The target is an ANTAR domain-containing protein from Nocardia.

Target sequence: MTIYANSRSMTSSVTVEWAWRAARSEPAWRLSWLPHHLTREQARAGMELAELLGRTDSVADNQEQARADALAGALGLTVQAALSVLHQRMYDRHPRD

Starting antibody Fv, numbered sequentially along each chain: VH: EVQLVESGGGLVQPGGSLRLSCAASGFTFSRYYMSWVRQAPGKGLEWVSVIAKLNITFYADSVKGRFTISRHNSKNTLYLQMNSLRAEDTAVYYCARDTFGLDVWGQGTTVTVSS VL: DIVMTQSPSFLSASVGDRVTITCRASQGINSKRLAWYQQKPGKAPKLLIYAADRLESGVPSRFSGSGSGTEFTLTISSLQPEDFATYYCQQFQNFESITFGQGTKLEIK

In silico complex, binder last:
């Protein structure tokens, strides 16, 4: 389990991105890397996508590519648009081999 | 040692096609973003394309729709398929490893588009 | 696209001189997304500085970088014979706009 969620927030053990409930009626959620109000399901998808695109040691395969496409689609984004935004929020080089 | 070696350059007529290859060694290829950068004779550097995590790709506007970046991780090889070539595509093409900066470069392969 | 404009385009200097090259972005960029490269004739470029001010491994300490927002500088504190080259800045604020400056050719006076 890498995403920790309750009725008010979502946090992650692997990404700095987070989500919070900002309003009383849907779309009620905000996500740290997108400007719009989102449904809870969209905020969760955004958290999962941030984890997937932020992992430094993952090897792309067809299942991970399809999952990234589906998560981005739930947010109304292409994976290119999502990665462009998330990459701008990354601040440190990863260790080189 | 970390190395990148480009190949596949040559002389081609306008409207033709060419596929460039970049052989990588000395690092875990699949973990890195990879870019193509070109340099026309006597001119500066121009970014062409990057292939990022999950084979997500981005292109400069000048090549979008004509060029396709791809990779084969088990062969440690990066590719650039260049279609509908124009005279302005004439350049030395470099492949480069991207680690928040292009920290390893090949020596380049020359593409000449001329009648 | 974010346009990177270098100044000067040409610079003539003597061994031992202090040299400053400026790169200006058409809009504000994150300094961690700014790099400097050196290129000698007939050779591939070489990474000098990443994250605007961090020296790449193996690069002499006479090279330094600074700046933020729209203005960045590369400084060579005491020019050596091997430093005569062309220098490029690069921004990669996002993957849909990755651009280099037009280059600064540093020549021997």
């Amino acid at each position: 389990m890498t995403i920790y969620a309750n009725s008010r927030s979502m946090t992650s053990s692997v990404t700095v991105e987070w989500a919070w409930r900002a309003a009383r009626s849907e779309p009620a959620w905000r996500l740290s890397w997108l400007p719009h109000h989102l449904t809870r399901e969209q905020a969760r998808a955004g958290m999962e996508l941030a984890e997937l695109l932020g992992r430094t040691d993952s090897v792309a395969d067809n299942q991970e590519q399809a999952r990234a496409d589906a998560l981005a689609g739930a947010l109304g984004l292409t994976v290119q648009a999502a990665l462009s935004v998330l990459h701008q929020r990354m601040y440190d080089r990863h260790p080189r081999d | 040692e970390v190395q990148l070696v480009e190949s596949g350059g040559g002389l081609v007529q306008p409207g033709g096609s060419l596929r460039l290859s970049c052989a990588a060694s000395g690092f875990t290829f699949s973990r890195y973003y990879m870019s193509w950068v070109r340099q026309a004779p006597g001119k500066g550097l121009e970014w062409v394309s990057v292939i990022a995590k999950l084979n997500i790709t981005f292109y400069a506007d000048s090549v979008k729709g004509r060029f396709t970046i791809s990779r084969h991780n088990s062969k440690n090889t990066l590719y650039l398929q260049m279609n509908s070539l124009r005279a302005e595509d004439t350049a030395v093409y470099y492949c480069a490893r991207d680690t928040f900066g292009l920290d390893v470069w090949g020596q380049g392969t020359t593409v000449t588009v001329s009648s | 696209d974010i346009v990177m404009t270098q100044s000067p385009s040409f610079l003539s200097a003597s061994v031992g001189d202090r040299v400053t090259i400026t790169c200006r972005a058409s809009q504000g960029i994150n300094s961690k997304r700014l790099a400097w490269y050196q290129q000698k004739p007939g050779k591939a470029p070489k990474l000098l500085i990443y994250a605007a001010d961090r020296l790449e491994s193996g690069v002499p300490s006479r090279f330094s970088g600074s700046g933020s927002g729209t203005e960045f500088t590369l400084t060579i504190s005491s020019l050596q014979p091997e430093d005569f080259a062309t220098y490029y800045c690069q921004q990669f604020q996002n993957f849909e706009s990755i651009t280099f400056g037009q280059g600064t050719k540093l020549e021997i006076k």

All structures and binding effects described here are computed predictions, and none has been measured.

The first candidate, VH Y33L, ranks about level with the starting design. The tyrosine in CDR-H1 only grazes target L83 and H87, whereas the leucine rests against H87. Elsewhere, VH Y32 loses its hydrogen bond to the backbone of target D97, and VH K53 loses its packing against target L53. Gain and losses may cancel, and the starting design remains the parent sequence.

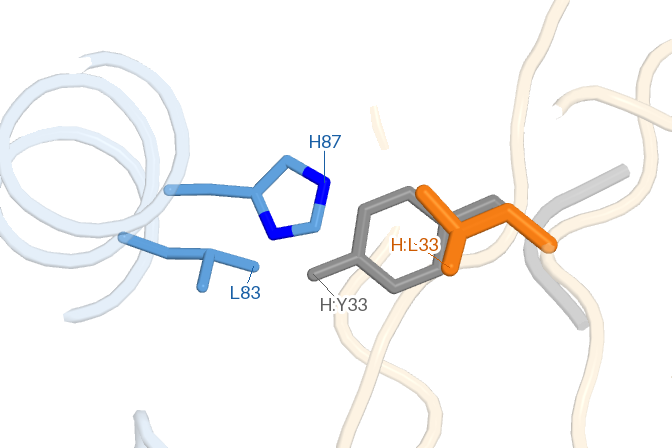
VH Y33L beside target L83 and H87, with the old side chain in gray, the new one in orange and target residues in blue. These views use one predicted model apiece and draw its polar contacts as dashes; the text counts only contacts that most of the models share.

VH L54I is predicted to bind far worse. In the parent sequence this CDR-H2 leucine lies against target L52 and A60; with isoleucine, the antibody cannot be placed reliably on the target. The two side chains share their size and nonpolar character, so the likely difficulty is shape, as isoleucine branches closer to the backbone.

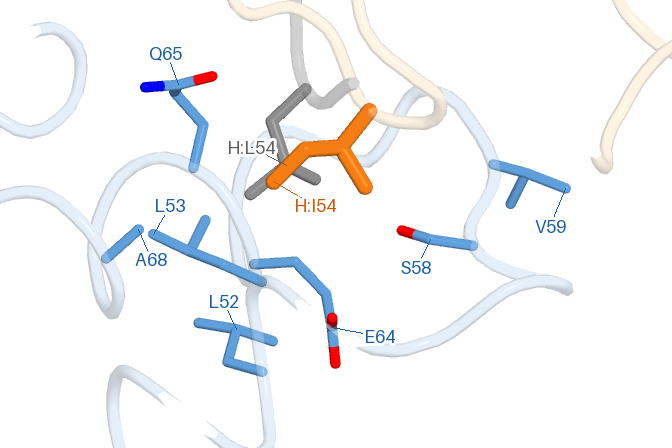
VH L54I with target L52, L53, S58, V59, E64, Q65 and A68.

The candidate VH Y33L + VH N55Y comes out far behind in the prediction. VH N55, in CDR-H2, makes only glancing contact with target A60 and Q65, and the changed antibody has no dependable binding mode. Because VH Y33L alone is roughly neutral, suspicion falls on the bulky new tyrosine or on the combination.

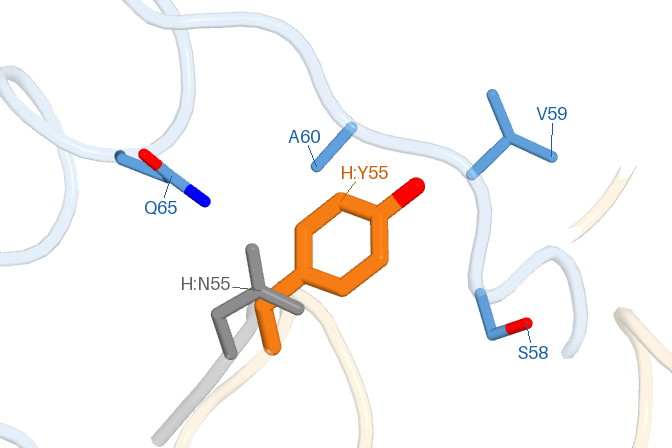
VH N55Y near target S58, V59, A60 and Q65.

With VH I56V, the design ranks worse. The CDR-H2 isoleucine covers V79, Q80 and L83 on a target helix. Valine is shorter by just one carbon, yet the position of the antibody becomes uncertain, which suggests that this largely nonpolar patch needs the full reach of isoleucine.

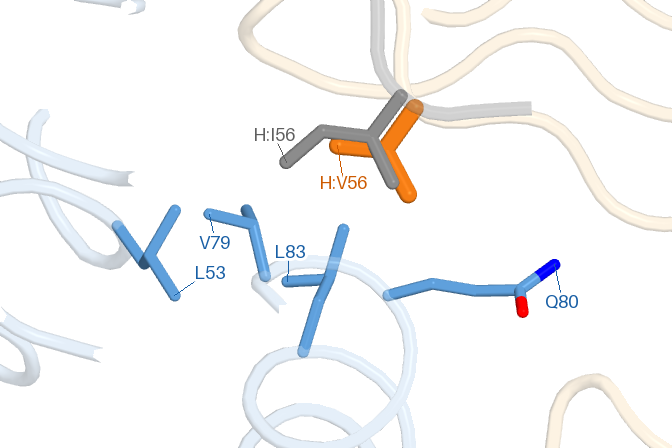
VH I56V facing target L53, V79, Q80 and L83.

VH K53W is predicted to weaken binding greatly. The CDR-H2 lysine lies along target L53 and donates a hydrogen bond to the backbone of target R55. No reliable complex emerges with tryptophan, whose broad, rigid ring may not fit a space that holds a slimmer side chain.

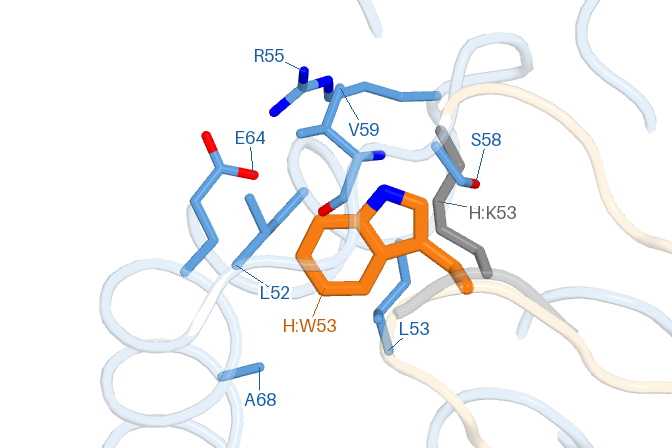
VH K53W among target L52, L53, R55, S58, V59, E64 and A68.

The change VH I56N ranks far worse and leaves the binding geometry unresolved. Asparagine puts a polar amide where isoleucine meets target V79, Q80 and L83. The penalty exceeds that for valine, consistent with a site that favors both length and hydrophobicity. The parent sequence is still the starting design.

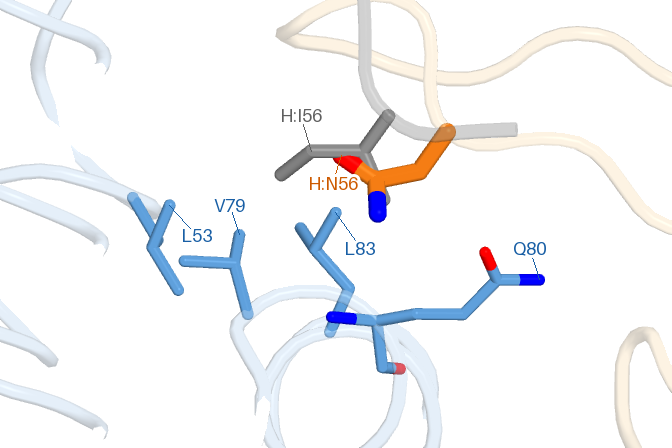
VH I56N facing target L53, V79, Q80 and L83.

VH S30L + VH K53I is predicted to bind better. In CDR-H1, the serine only brushes target V59, while the leucine settles against target D57 and V59, and backbone hydrogen bonding now links it to target S58. The isoleucine at VH 53 gives up the lysine's hydrogen bond but keeps the contact with target L53 and adds packing against R55, D57 and L83. VH T28 loses its hydrogen bonding to target D97, and VH Y32 its bond to that residue's backbone. The broader packing plausibly outweighs these losses, although neither change can be credited alone. This candidate becomes the parent sequence.

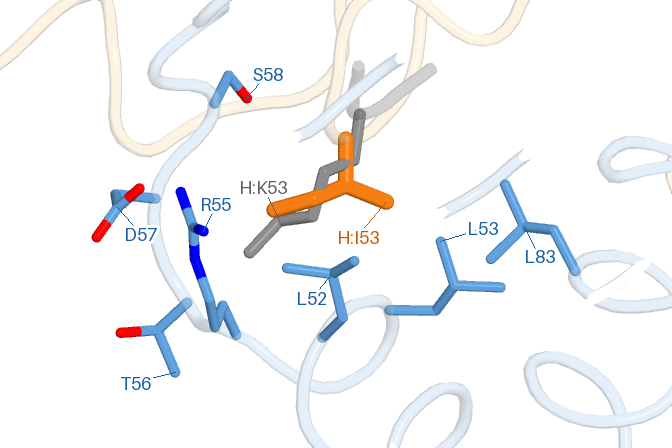
VH K53I with target L52, L53, R55, T56, D57, S58 and L83.

For VH A52M, predicted binding is far worse than that of the new parent sequence. The alanine sits in CDR-H2, in marginal contact with target S58 and L83. Methionine yields no trustworthy arrangement of the complex, perhaps because its long side chain displaces the neighboring binder residues that do the packing.

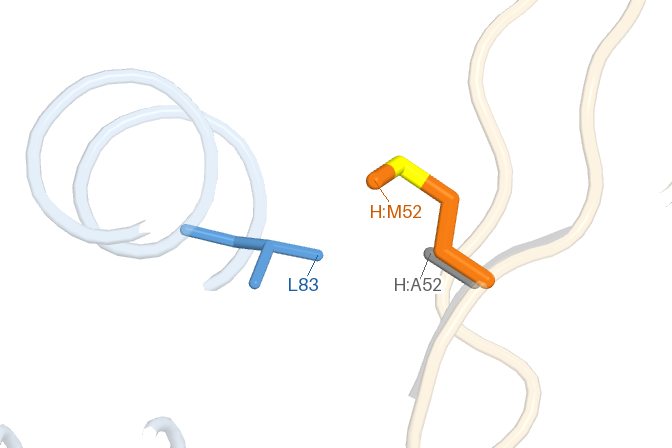
VH A52M next to target L83.

The pair VH T57S + VL N94H ranks far worse. VH T57, in CDR-H2, lies at the edge of target Q80, and VL N94, in CDR-L3, rests against target Q88. One change removes a methyl group and the other introduces a ring, but without a well-defined complex the contacts do not show which is responsible.

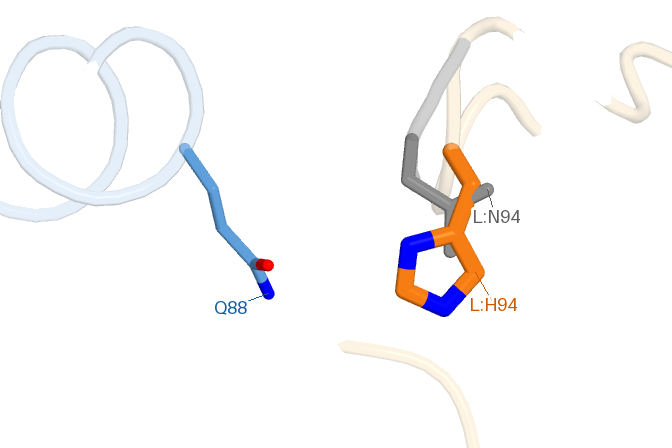
VL N94H next to target Q88.

VH A52G + VH T99L is predicted to weaken binding sharply. Both original residues are peripheral in the parent sequence: the alanine skims target S58 and L83, and the CDR-H3 threonine skims target R93. The candidate's placement is uncertain. Glycine could loosen CDR-H2, or leucine could disturb CDR-H3, and the two effects cannot be separated.

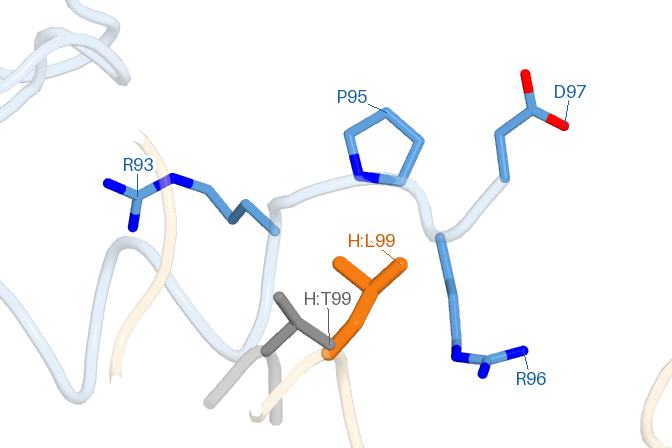
VH T99L near target R93, P95, R96 and D97.

The candidate VL F95L + VL S97N comes out ahead in the prediction. Both positions are in CDR-L3. Leucine meets target L83 and H87 just as phenylalanine does, and neither residue at VL 97 has a steady contact with the target. The gains appear elsewhere: the backbone of VH T57 forms a hydrogen bond to target Q80, and VL E96 comes to lie against target S84. A small adjustment in how the antibody sits may explain this, and either change could cause it. Both are carried forward in the parent sequence.

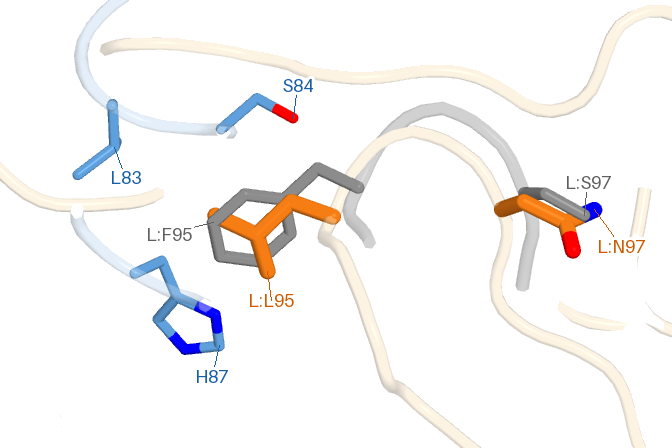
VL F95L + VL S97N with target L83, S84 and H87.

VH F58L + VL Y50W ranks far worse than this parent sequence. VH F58, in CDR-H2, lays its ring over target Q80 and L83, while the framework residue VL Y50 has no persistent target contact at this stage. No convincing complex is obtained. Loss of the aromatic surface, crowding by tryptophan, or both could account for the result.

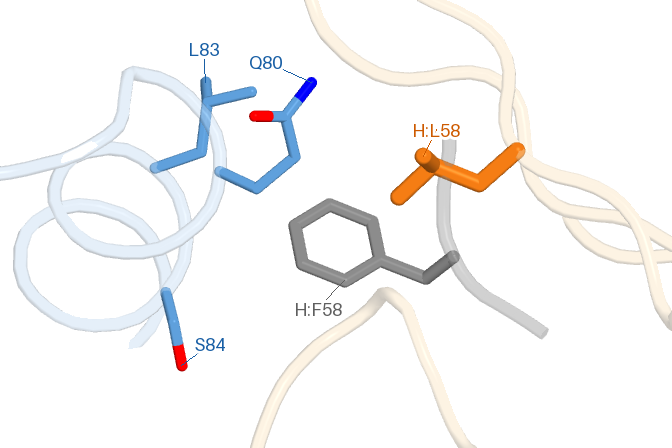
VH F58L beside target Q80, L83 and S84.

With VH F58L + VH D103N, the antibody is predicted to bind far worse. Leucine still reaches target Q80 but no longer L83. In CDR-H3, the neutral asparagine only grazes target R96, with which the aspartate forms a salt bridge. VH I53 also loses target L53, and VL R33 loses its hydrogen bonds to the backbone of target H87 and M90. New contacts of VH Y33, VH I53 and VL N30 with target H87, D57 and D92, respectively, apparently do not compensate. The shared VH F58L is a plausible culprit in this candidate and the preceding one, but neither isolates it.

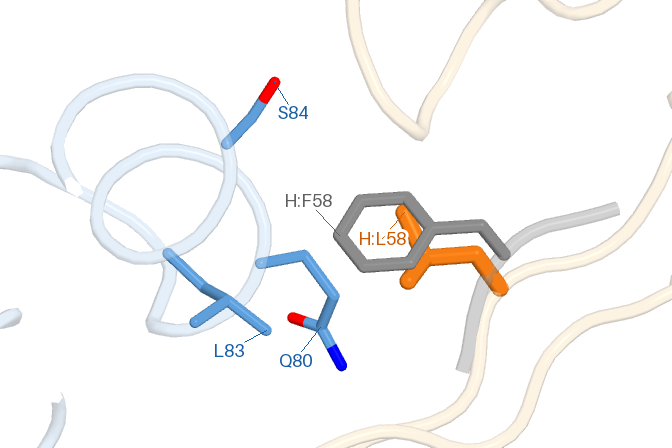
VH F58L with target Q80, L83 and S84.

VL K32H + VL N94L leaves predicted binding essentially unchanged. Histidine in CDR-L1 takes over the lysine's contact with target Y91, and leucine takes over the asparagine's contact with target Q88, while VL E96 loses its packing against target S84. Both positions seem able to hold their contacts with quite different side chains. The parent sequence is retained.

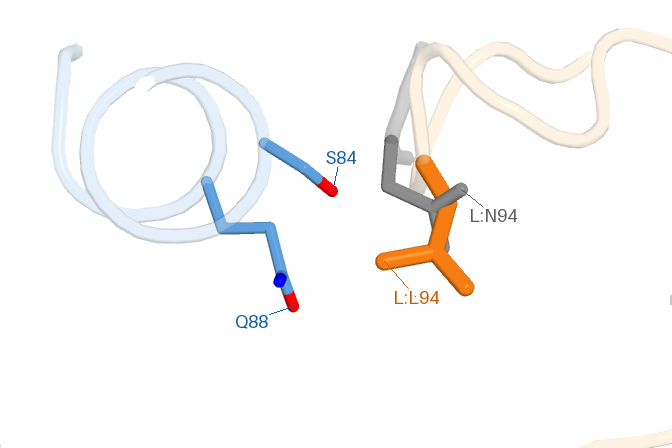
VL N94L near target S84 and Q88.

The single change VL N94R is predicted to strengthen binding. Arginine lies against target Q88, as asparagine does, and forms no salt bridge. VH Y33 gains packing against target H87, whereas the hydrogen bond from VH T57 to target Q80 and the packing of VL E96 against target S84 disappear. The improvement belongs to the arginine, but these contacts do not clearly explain it. The change joins the parent sequence.

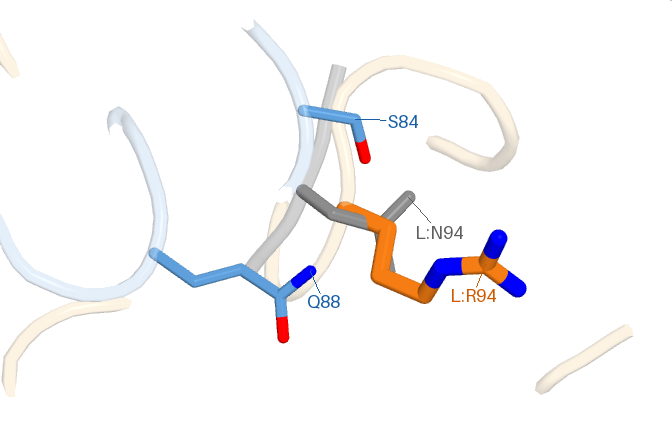
VL N94R near target S84 and Q88.

VH R31G + VH F58D comes out far behind in the prediction. Glycine removes the CDR-H1 arginine that forms a salt bridge with target D97, and aspartate puts a short, charged group in place of the ring covering target Q80 and L83. The resulting complex is too uncertain to interpret, and either loss could be costly. Neither change is kept.

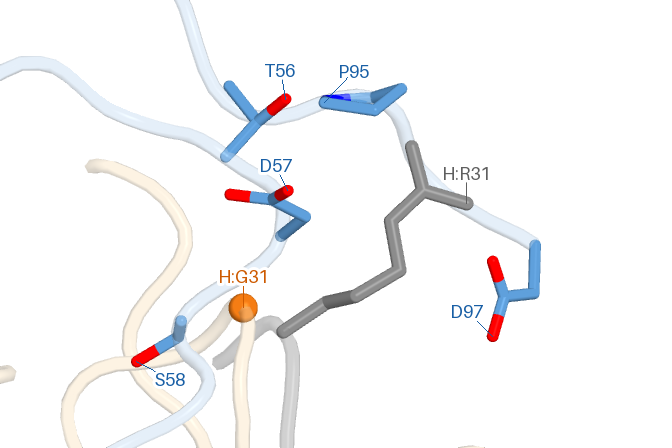
VH R31G, overlaid on the pose of the parent sequence, with target T56, D57, S58, P95 and D97.

The best design overall carries VH S30L + VH K53I + VL N94R + VL F95L + VL S97N. It ranks far better than the starting design, and its interface is predicted with confidence.

Final sequence: VH: EVQLVESGGGLVQPGGSLRLSCAASGFTFLRYYMSWVRQAPGKGLEWVSVIAILNITFYADSVKGRFTISRHNSKNTLYLQMNSLRAEDTAVYYCARDTFGLDVWGQGTTVTVSS VL: DIVMTQSPSFLSASVGDRVTITCRASQGINSKRLAWYQQKPGKAPKLLIYAADRLESGVPSRFSGSGSGTEFTLTISSLQPEDFATYYCQQFQRLENITFGQGTKLEIK

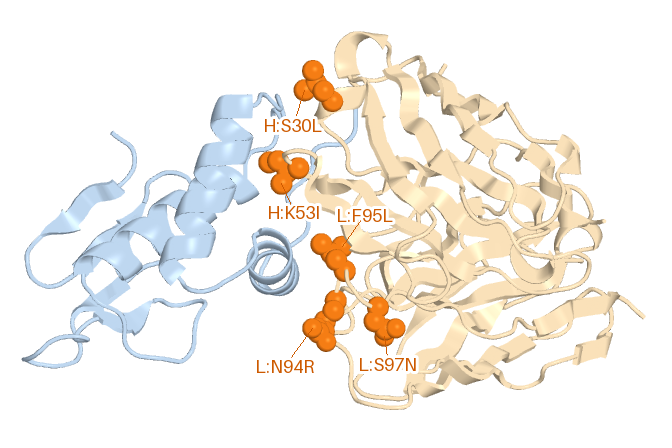
The whole final complex, with the target in pale blue, the antibody in pale orange and the side chains that differ from the start as orange spheres.

For this target, the predictions favor a closely fitted nonpolar surface around target L83 and the nearby L52, L53, V79 and Q80. CDR-H2 supplies most of it through isoleucine at VH 53 and VH 56, leucine at VH 54 and phenylalanine at VH 58. Leucine at VH 30, favored together with VH I53, extends this surface to the target loop at D57 and S58. Further along the helix that carries target L83, H87 is met by VH Y33, VH F100 and VL L95, and VL R33 hydrogen-bonds to the adjoining target backbone. Beside target Q88, arginine is the preferred residue among those tried at VL 94. The target's charged tail is matched by opposite charges in the model, with VH D103 and VL E56 pairing with target R96 and VH R31 with target D97, although none of these is changed on its own.

The predictions argue most clearly against disturbing the fit of CDR-H2: a long side chain at VH 52, a large ring at VH 53, altered branching at VH 54, or a shorter or polar residue at VH 56. Tyrosine at VH 55, loss of the ring at VH 58 and removal of the salt bridges also appear unfavorable, though only on the evidence of paired changes. Hydrophobicity alone is therefore not expected to improve binding unless the side chain also has the size and shape that its site accommodates.